# A helical minibinder against a SnoaL-like protein from Mycobacteriales

Target, a SnoaL-like domain-containing protein: MDTAQDQAAATDVVAAFRTATTTADFDTLMDLLTEDAALTSPLSGRMVFRGKDDLRVLLTAAYGGLSGLRWTDEIGDGNRRVLLAEASVGPFRLTEALVLDLADDGRIRGLSPHLRPWLTLTAVAVRLAPGLFKHPGVLRRAMRGAATP

Starting binder, 86 residues: NEEIEDWEELLEMIKSMRKGFKAHVKQMLEELDEEEDEDDEENEETKERIKDFYEEAMKNFERLEEFVKEEIEEAEEEEHHHHHHQ

Predicted complex (target, then binder):
Amino acid sequence: MDTAQDQAAATDVVAAFRTATTTADFDTLMDLLTEDAALTSPLSGRMVFRGKDDLRVLLTAAYGGLSGLRWTDEIGDGNRRVLLAEASVGPFRLTEALVLDLADDGRIRGLSPHLRPWLTLTAVAVRLAPGLFKHPGVLRRAMRGAATP
Amino acid sequence: NEEIEDWEELLEMIKSMRKGFKAHVKQMLEELDEEEDEDDEENEETKERIKDFYEEAMKNFERLEEFVKEEIEEAEEEEHHHHHHQ
């Protein structure tokens, strides 16, 4: 990502990502991802969710379960950005550092969320469970994805 | 088998998460009970929100643990079928 146009495209995608997540516009969110986009679970680097279909299920459940989501800072340039956020899950507050890996066209190729505190990370994980029950293949594929990129 | 081992590791992680969540929530509720005389209405609202979340969370932990156990059993049964074909 070496040109001013490439940097502007990446900046626009990240801004749209922030807007899509805070307004629960998951159709737009999926358009911001590459077809092979991957999310590494905050619970384990061996648990990797791949592809737009599975990420739609996961991200809808994750961001749809948050209240008061605010993106408070953005760090980095080029193909890697770190977004900082605050939010709540039910009665519990959280902070997030989200690492985004961007493709050359500025779309998001990788997402690596990191959350604190442990209690609230646990609350997020258990809140996701109903969506996973409706779509059991999502977790099955993520457990197998640790073996291959 | 790596798949079985990965599922078993996930099951243990989920159990640890459930036990830790339960312990922390109980401690939070006990601390709010000890502060009862100072902000009774706000504390009661906070306790109710925590209790409601906790009850739903415990049901979801149970279902998730059952789901992972079923995946382990299916993977183990598949290995037994392959073994018995010999």

The site combines a helical stretch of the target, from W118 to M143, with a strand-and-loop patch at V89 to F92 and a loop bearing L43, R46 and M47. The binder meets it with two helices. All structures and binding outcomes here are predictions, with no experimental measurements behind them. Edits are always to the binder, and the parent sequence is the best design so far.

## Contacts along both helices

The first design combines W7L in helix 1 with R49Q in helix 2. W7 lies against target L139, R140 and M143, while R49 rests on target P91 and hydrogen-bonds to the G90 backbone. With these edits, predicted binding suffers badly. No reliable complex emerges. A smaller side chain at 7 and a shorter one at 49 could each be responsible.

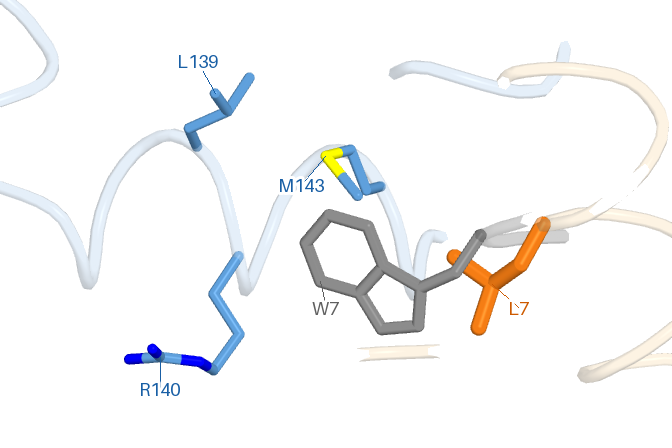
W7L beside target L139, R140 and M143, with the old side chain gray, the new one orange and target residues blue. The close-ups each come from a single predicted structure, whose polar contacts are dashed; the description keeps to bonds found in a majority of the models.

The next design carries E3D, W7M, R63K and L64A. Besides W7, these replace a salt bridge from E3 to target R144 and the packing of R63 and L64 on target F133. Predicted target engagement is greatly reduced relative to the parent sequence. The binder again has no dependable placement. Both designs give up W7, which hints that its broad ring matters without proving it.

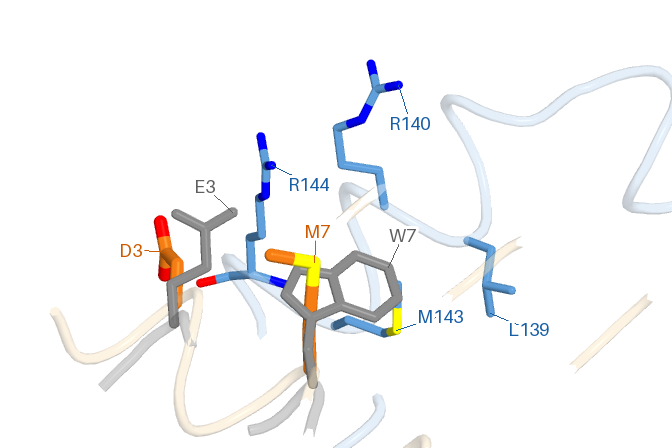
W7M and E3D with target L139, R140, M143 and R144.

M28Y changes a helix 1 contact with target F92, and F53L replaces a helix 2 ring that spans target V89 to F92, A123 and R127. Should the binder carry both, its affinity is expected to fall. Y28 still meets F92, but L53 keeps only F92 from that wide patch. Leucine probably cannot bridge the strand and helix, and a new salt bridge from binder E56 to target R127 apparently does not compensate.

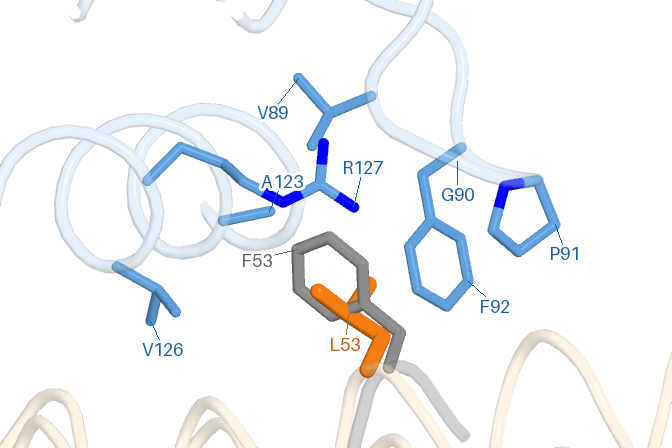
F53L with target V89 to F92, A123, V126 and R127.

A57Y and E71Q both fall in helix 2, where A57 sits against target V126 and E71 forms a salt bridge with target R140. For this pair, predicted binding suffers severely. The modelled complex is too uncertain to interpret. Tyrosine may crowd a space suited to alanine, and glutamine removes the charge that pairs with R140.

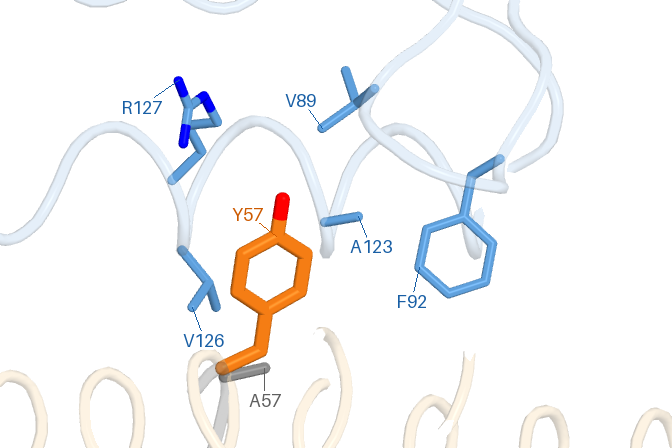
A57Y with target V89, F92, A123, V126 and R127.

## The aromatic center and its flanks

L10Y, F21Y, F53W and E71A come together. L10 touches target M47, L139 and M143, and F21 lies among target F92, L119, T122 and A123. F53 and E71 hold the contacts just described. Predicted engagement is comparable to that of the parent sequence, which stays in place. Y21 keeps the same neighbors, W53 keeps most, and Y10 adds a hydrogen bond to the target M143 backbone. A71 hardly reaches R140, so that salt bridge seems dispensable, at least in this combination.

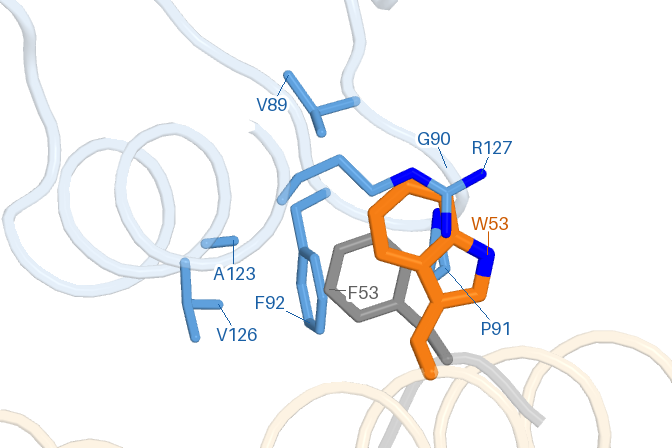
F53W with target V89 to F92, A123, V126 and R127.

Another design makes E3A, L10F, F21W and R63K, at the binder's contacts with target R144, M143, the L119 patch and F133, respectively. With all four, affinity is expected to fall sharply. A3 loses the salt bridge and W21 no longer touches target T122, while F10 and K63 keep their partners. These modest changes do not readily explain so large a drop.

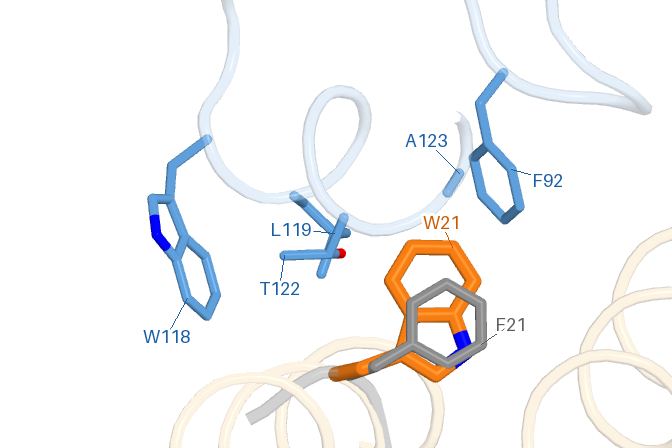
F21W with target F92, W118, L119, T122 and A123.

E3A returns with D6E, F21D and F61W. D6 forms a salt bridge with target R46, and F61 packs beside F21 on target T122, as well as on V126. Here predicted binding suffers heavily. No credible pose results. Aspartate at 21 puts a charge into a largely nonpolar patch, a likely cost, though the other edits may contribute.

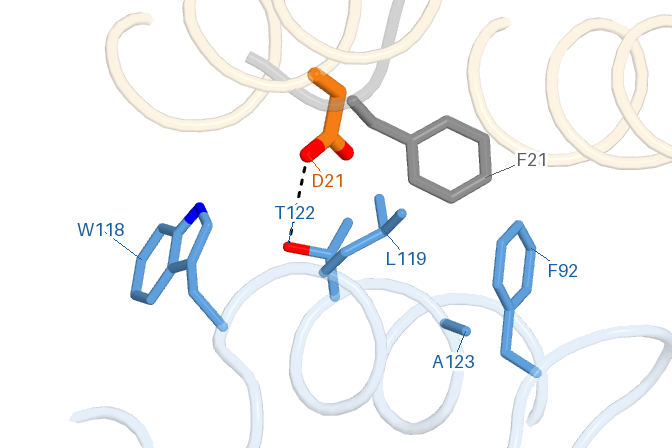
F21D with target F92, W118, L119, T122 and A123.

M13S, F21N, N60D and F61M alter the contacts of M13 with target L43, N60 with target P130, and both phenylalanines with target T122 and its neighbors. Predicted engagement is far below that of the parent sequence. The binder finds no settled position, plausibly because so much hydrophobic surface is removed at once.

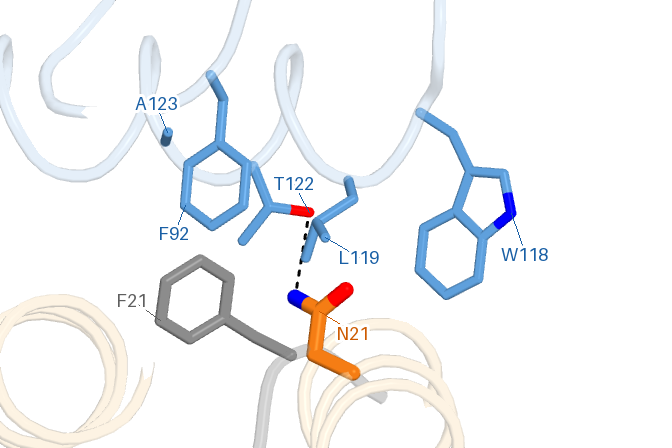
F21N with target F92, W118, L119, T122 and A123.

## Around target W118 and the interface edges

G20R and H24Q lie a turn apart on helix 1. G20 only grazes target W118, and H24 rests on target L119. Should the binder carry this pair, its affinity is predicted to rise. Both new side chains pack on W118. Arginine and glutamine can lie along an indole ring while leaving their polar ends in water, which may explain the gain, although their shares cannot be separated. This design becomes the parent sequence.

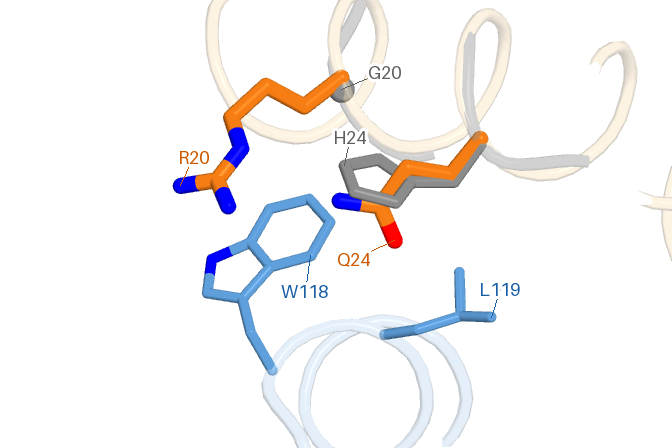
H24Q and G20R with target W118 and L119.

On that background come D6G, F21W, T46Y and R63K. D6 pairs with target R46, F21 now touches target L119 and T122, and R63 packs on target F133. Binder T46, in helix 2, has no lasting contact. With this set, predicted binding improves. W21 spans target F92, W118, L119 and T122 and hydrogen-bonds to the L119 backbone. Y46 packs on target P91 and bonds to its backbone, K63 stays on F133, and G6 gives up the salt bridge.

The new rings are plausible sources of the gain, since each offers both a flat surface and a hydrogen-bond donor. However, F21W and R63K also appear in an earlier design that fares much worse, so any benefit seems to depend on context. All four edits join the parent sequence.

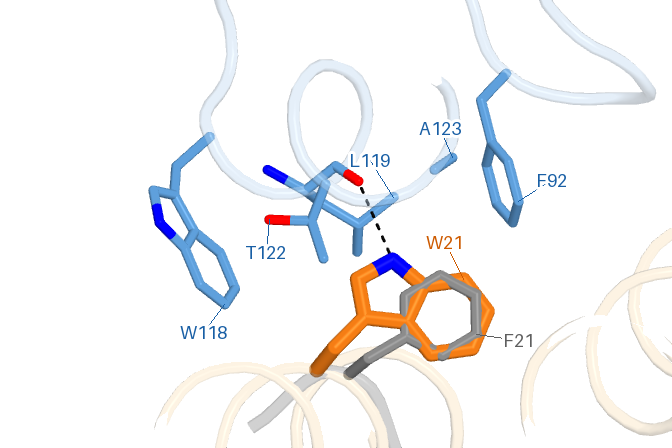
F21W in the R20 and Q24 background, with target F92, W118, L119, T122 and A123.

L10K replaces a leucine now touching only target M143, and E56R replaces a glutamate that skims target R127. Predicted engagement is comparable to that of the parent sequence, and neither edit is kept. K10 packs on M143 and hydrogen-bonds to its backbone, while R56 makes no steady contact. Lysine's aliphatic stem can probably stand in for leucine here.

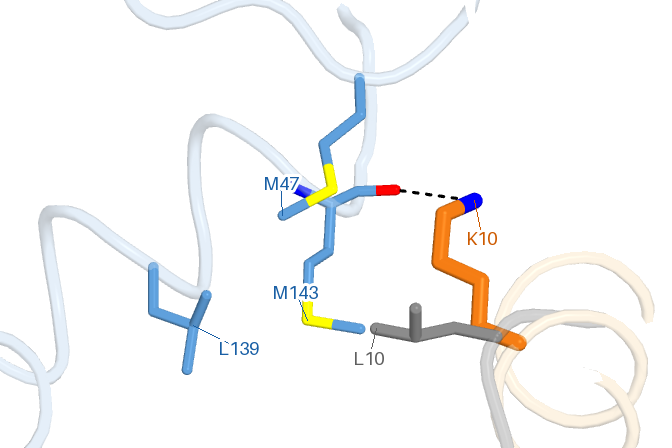
L10K with target M47, L139 and M143.

W7M, R20G, W21Y and K63R change the residues facing the target's L139 to M143 stretch, W118, the L119 patch and F133. With these in place, affinity is expected to fall. M7 touches target M143 and R144 but leaves L139 and R140. G20 and Y21 largely abandon W118, the bond to the L119 backbone disappears, and R63 keeps F133. Thinner packing at two places along helix 1 is the likely reason.

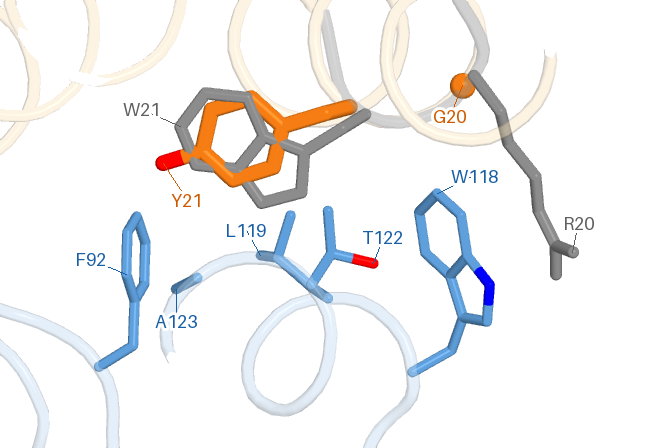
W21Y and R20G with target F92, W118, L119, T122 and A123.

## The start of helix 1 and the length of helix 2

L10F revisits the contact with target M143, alongside K51R at a helix 2 position with no regular partner. In this case predicted binding is essentially unaffected, so the parent sequence stands. F10 adds target M47, and R51 stays clear of the target. Position 10 appears to accept varied side chains, making L10F a less likely cause of the earlier large drop.

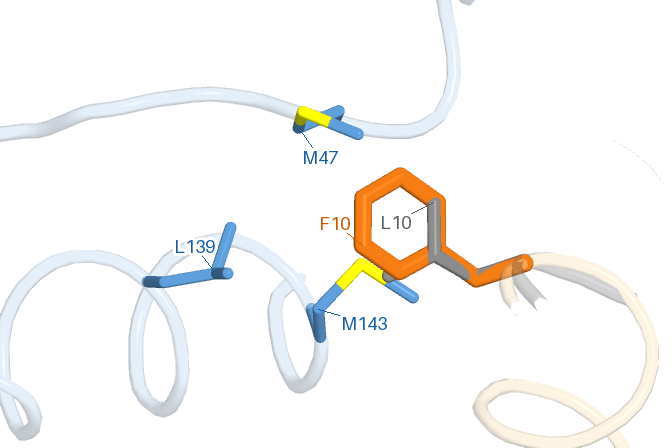
L10F with target M47, L139 and M143.

E2P, at the start of helix 1, and E41K, in helix 2, replace residues that make no stable target contact. Predicted engagement matches that of the parent sequence, and the edits are not retained. P2 just brushes target A147, and K41 remains free. Proline is often tolerated in a helix's first turn, which may be why it costs little.

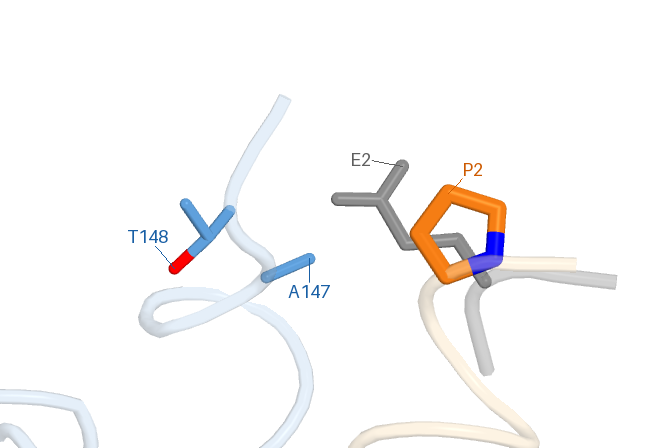
E2P with target A147 and T148.

E2P then joins W7M, R20G and Q24E. These alter the tryptophan on target L139, R140 and M143 and the R20 and Q24 pair on target W118. Should the binder carry this set, its affinity is predicted to fall steeply. M7 again shifts toward target R144, G20 scarcely meets W118, and E24 moves to target L119. Binder Y46 loses its bond to the P91 backbone, while P2 gains a backbone bond to target R46. Since E2P is tolerated in the previous design, the losses around W7 and target W118 are the likelier causes.

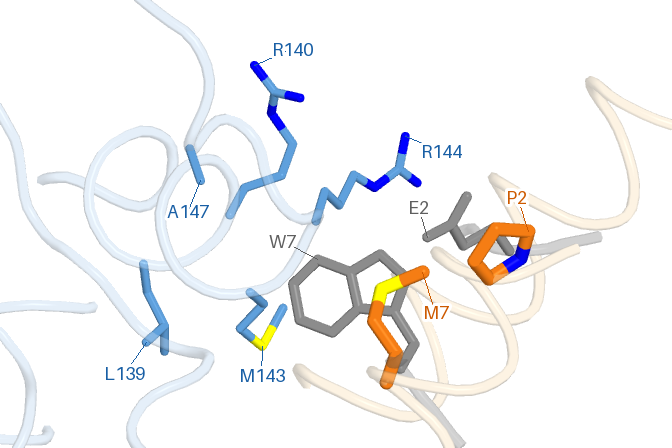
W7M and E2P with target L139, R140, M143, R144 and A147.

E9F replaces a glutamate at the fringe of target R46, and L64A shortens a leucine lying on target A129 and F133. With the two together, predicted binding is little changed, and the parent sequence remains. F9 packs on target S44 and R46. A64 keeps F133 but loses A129, and binder K63 leaves F133. Either both edits matter little or a gain offsets a loss.

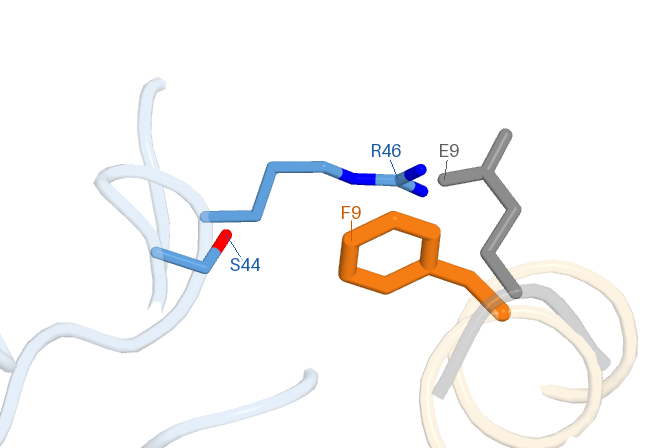
E9F with target S44 and R46.

E56Q changes the marginal contact with target R127, and F67P replaces a helix 2 ring set against target F133, P136 and L139. Predicted engagement is reduced relative to the parent sequence. Q56 makes no lasting contact, and P67 reaches only F133. Binder K63 and E71 also lose their packing on target F133 and R140. Proline is the likelier cause, since it removes the ring and can distort the helix.

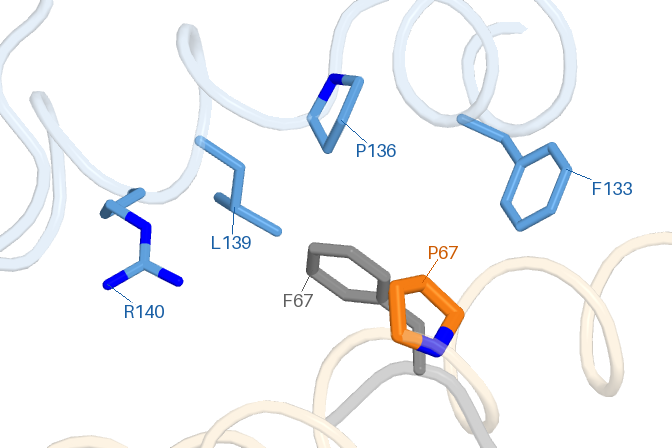
F67P with target F133, P136, L139 and R140.

D37E lies in a binder loop with no steady target contact, and E56G removes the side chain near target R127. With these edits, affinity is expected to hold steady, and neither is adopted. Neither new residue engages the target, consistent with position 56 contributing little in this background.

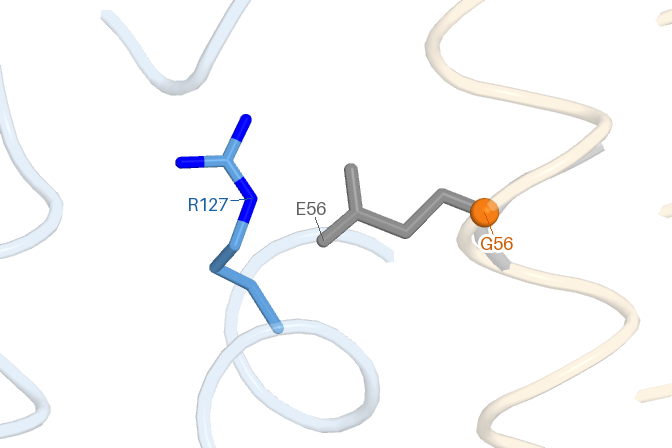
E56G with target R127.

## The resulting interface

The best design overall carries G20R and H24Q, followed by D6G, F21W, T46Y and R63K. It is predicted to bind better than the starting binder, and its interface is modelled with confidence.

Final binder: NEEIEGWEELLEMIKSMRKRWKAQVKQMLEELDEEEDEDDEENEEYKERIKDFYEEAMKNFEKLEEFVKEEIEEAEEEEHHHHHHQ

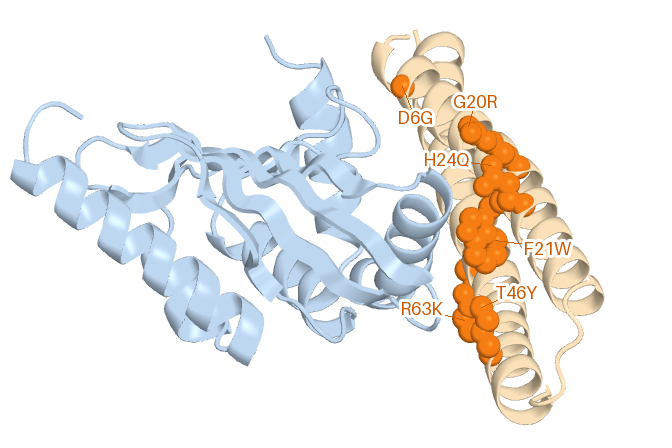
The whole final complex, with the target pale blue, the binder pale orange and side chains that differ from the start as orange spheres.

The predictions favor large aromatic side chains spread along the site: W7 on target L139, R140 and M143, W21 between target F92 and the W118 to T122 stretch, F53 across the V89 to F92 patch, and F67 by target P136. They also favor long polar side chains at 20 and 24 over target W118, and Y46 beside R49 at target P91. Binder M17, A57 and F61 supply further packing on the target's helical face. Most of this evidence comes from combined edits, so individual contributions remain inferred.

Positions 2, 9, 10, 37, 41, 51 and 56 appear tolerant, and the salt bridges from D6 and E71 can be absent without a predicted net loss. The predictions argue against a smaller residue at 7, a small polar or acidic one at 21, leucine at 53, proline at 67 and uncovering target W118, and more tentatively against bulk at 57.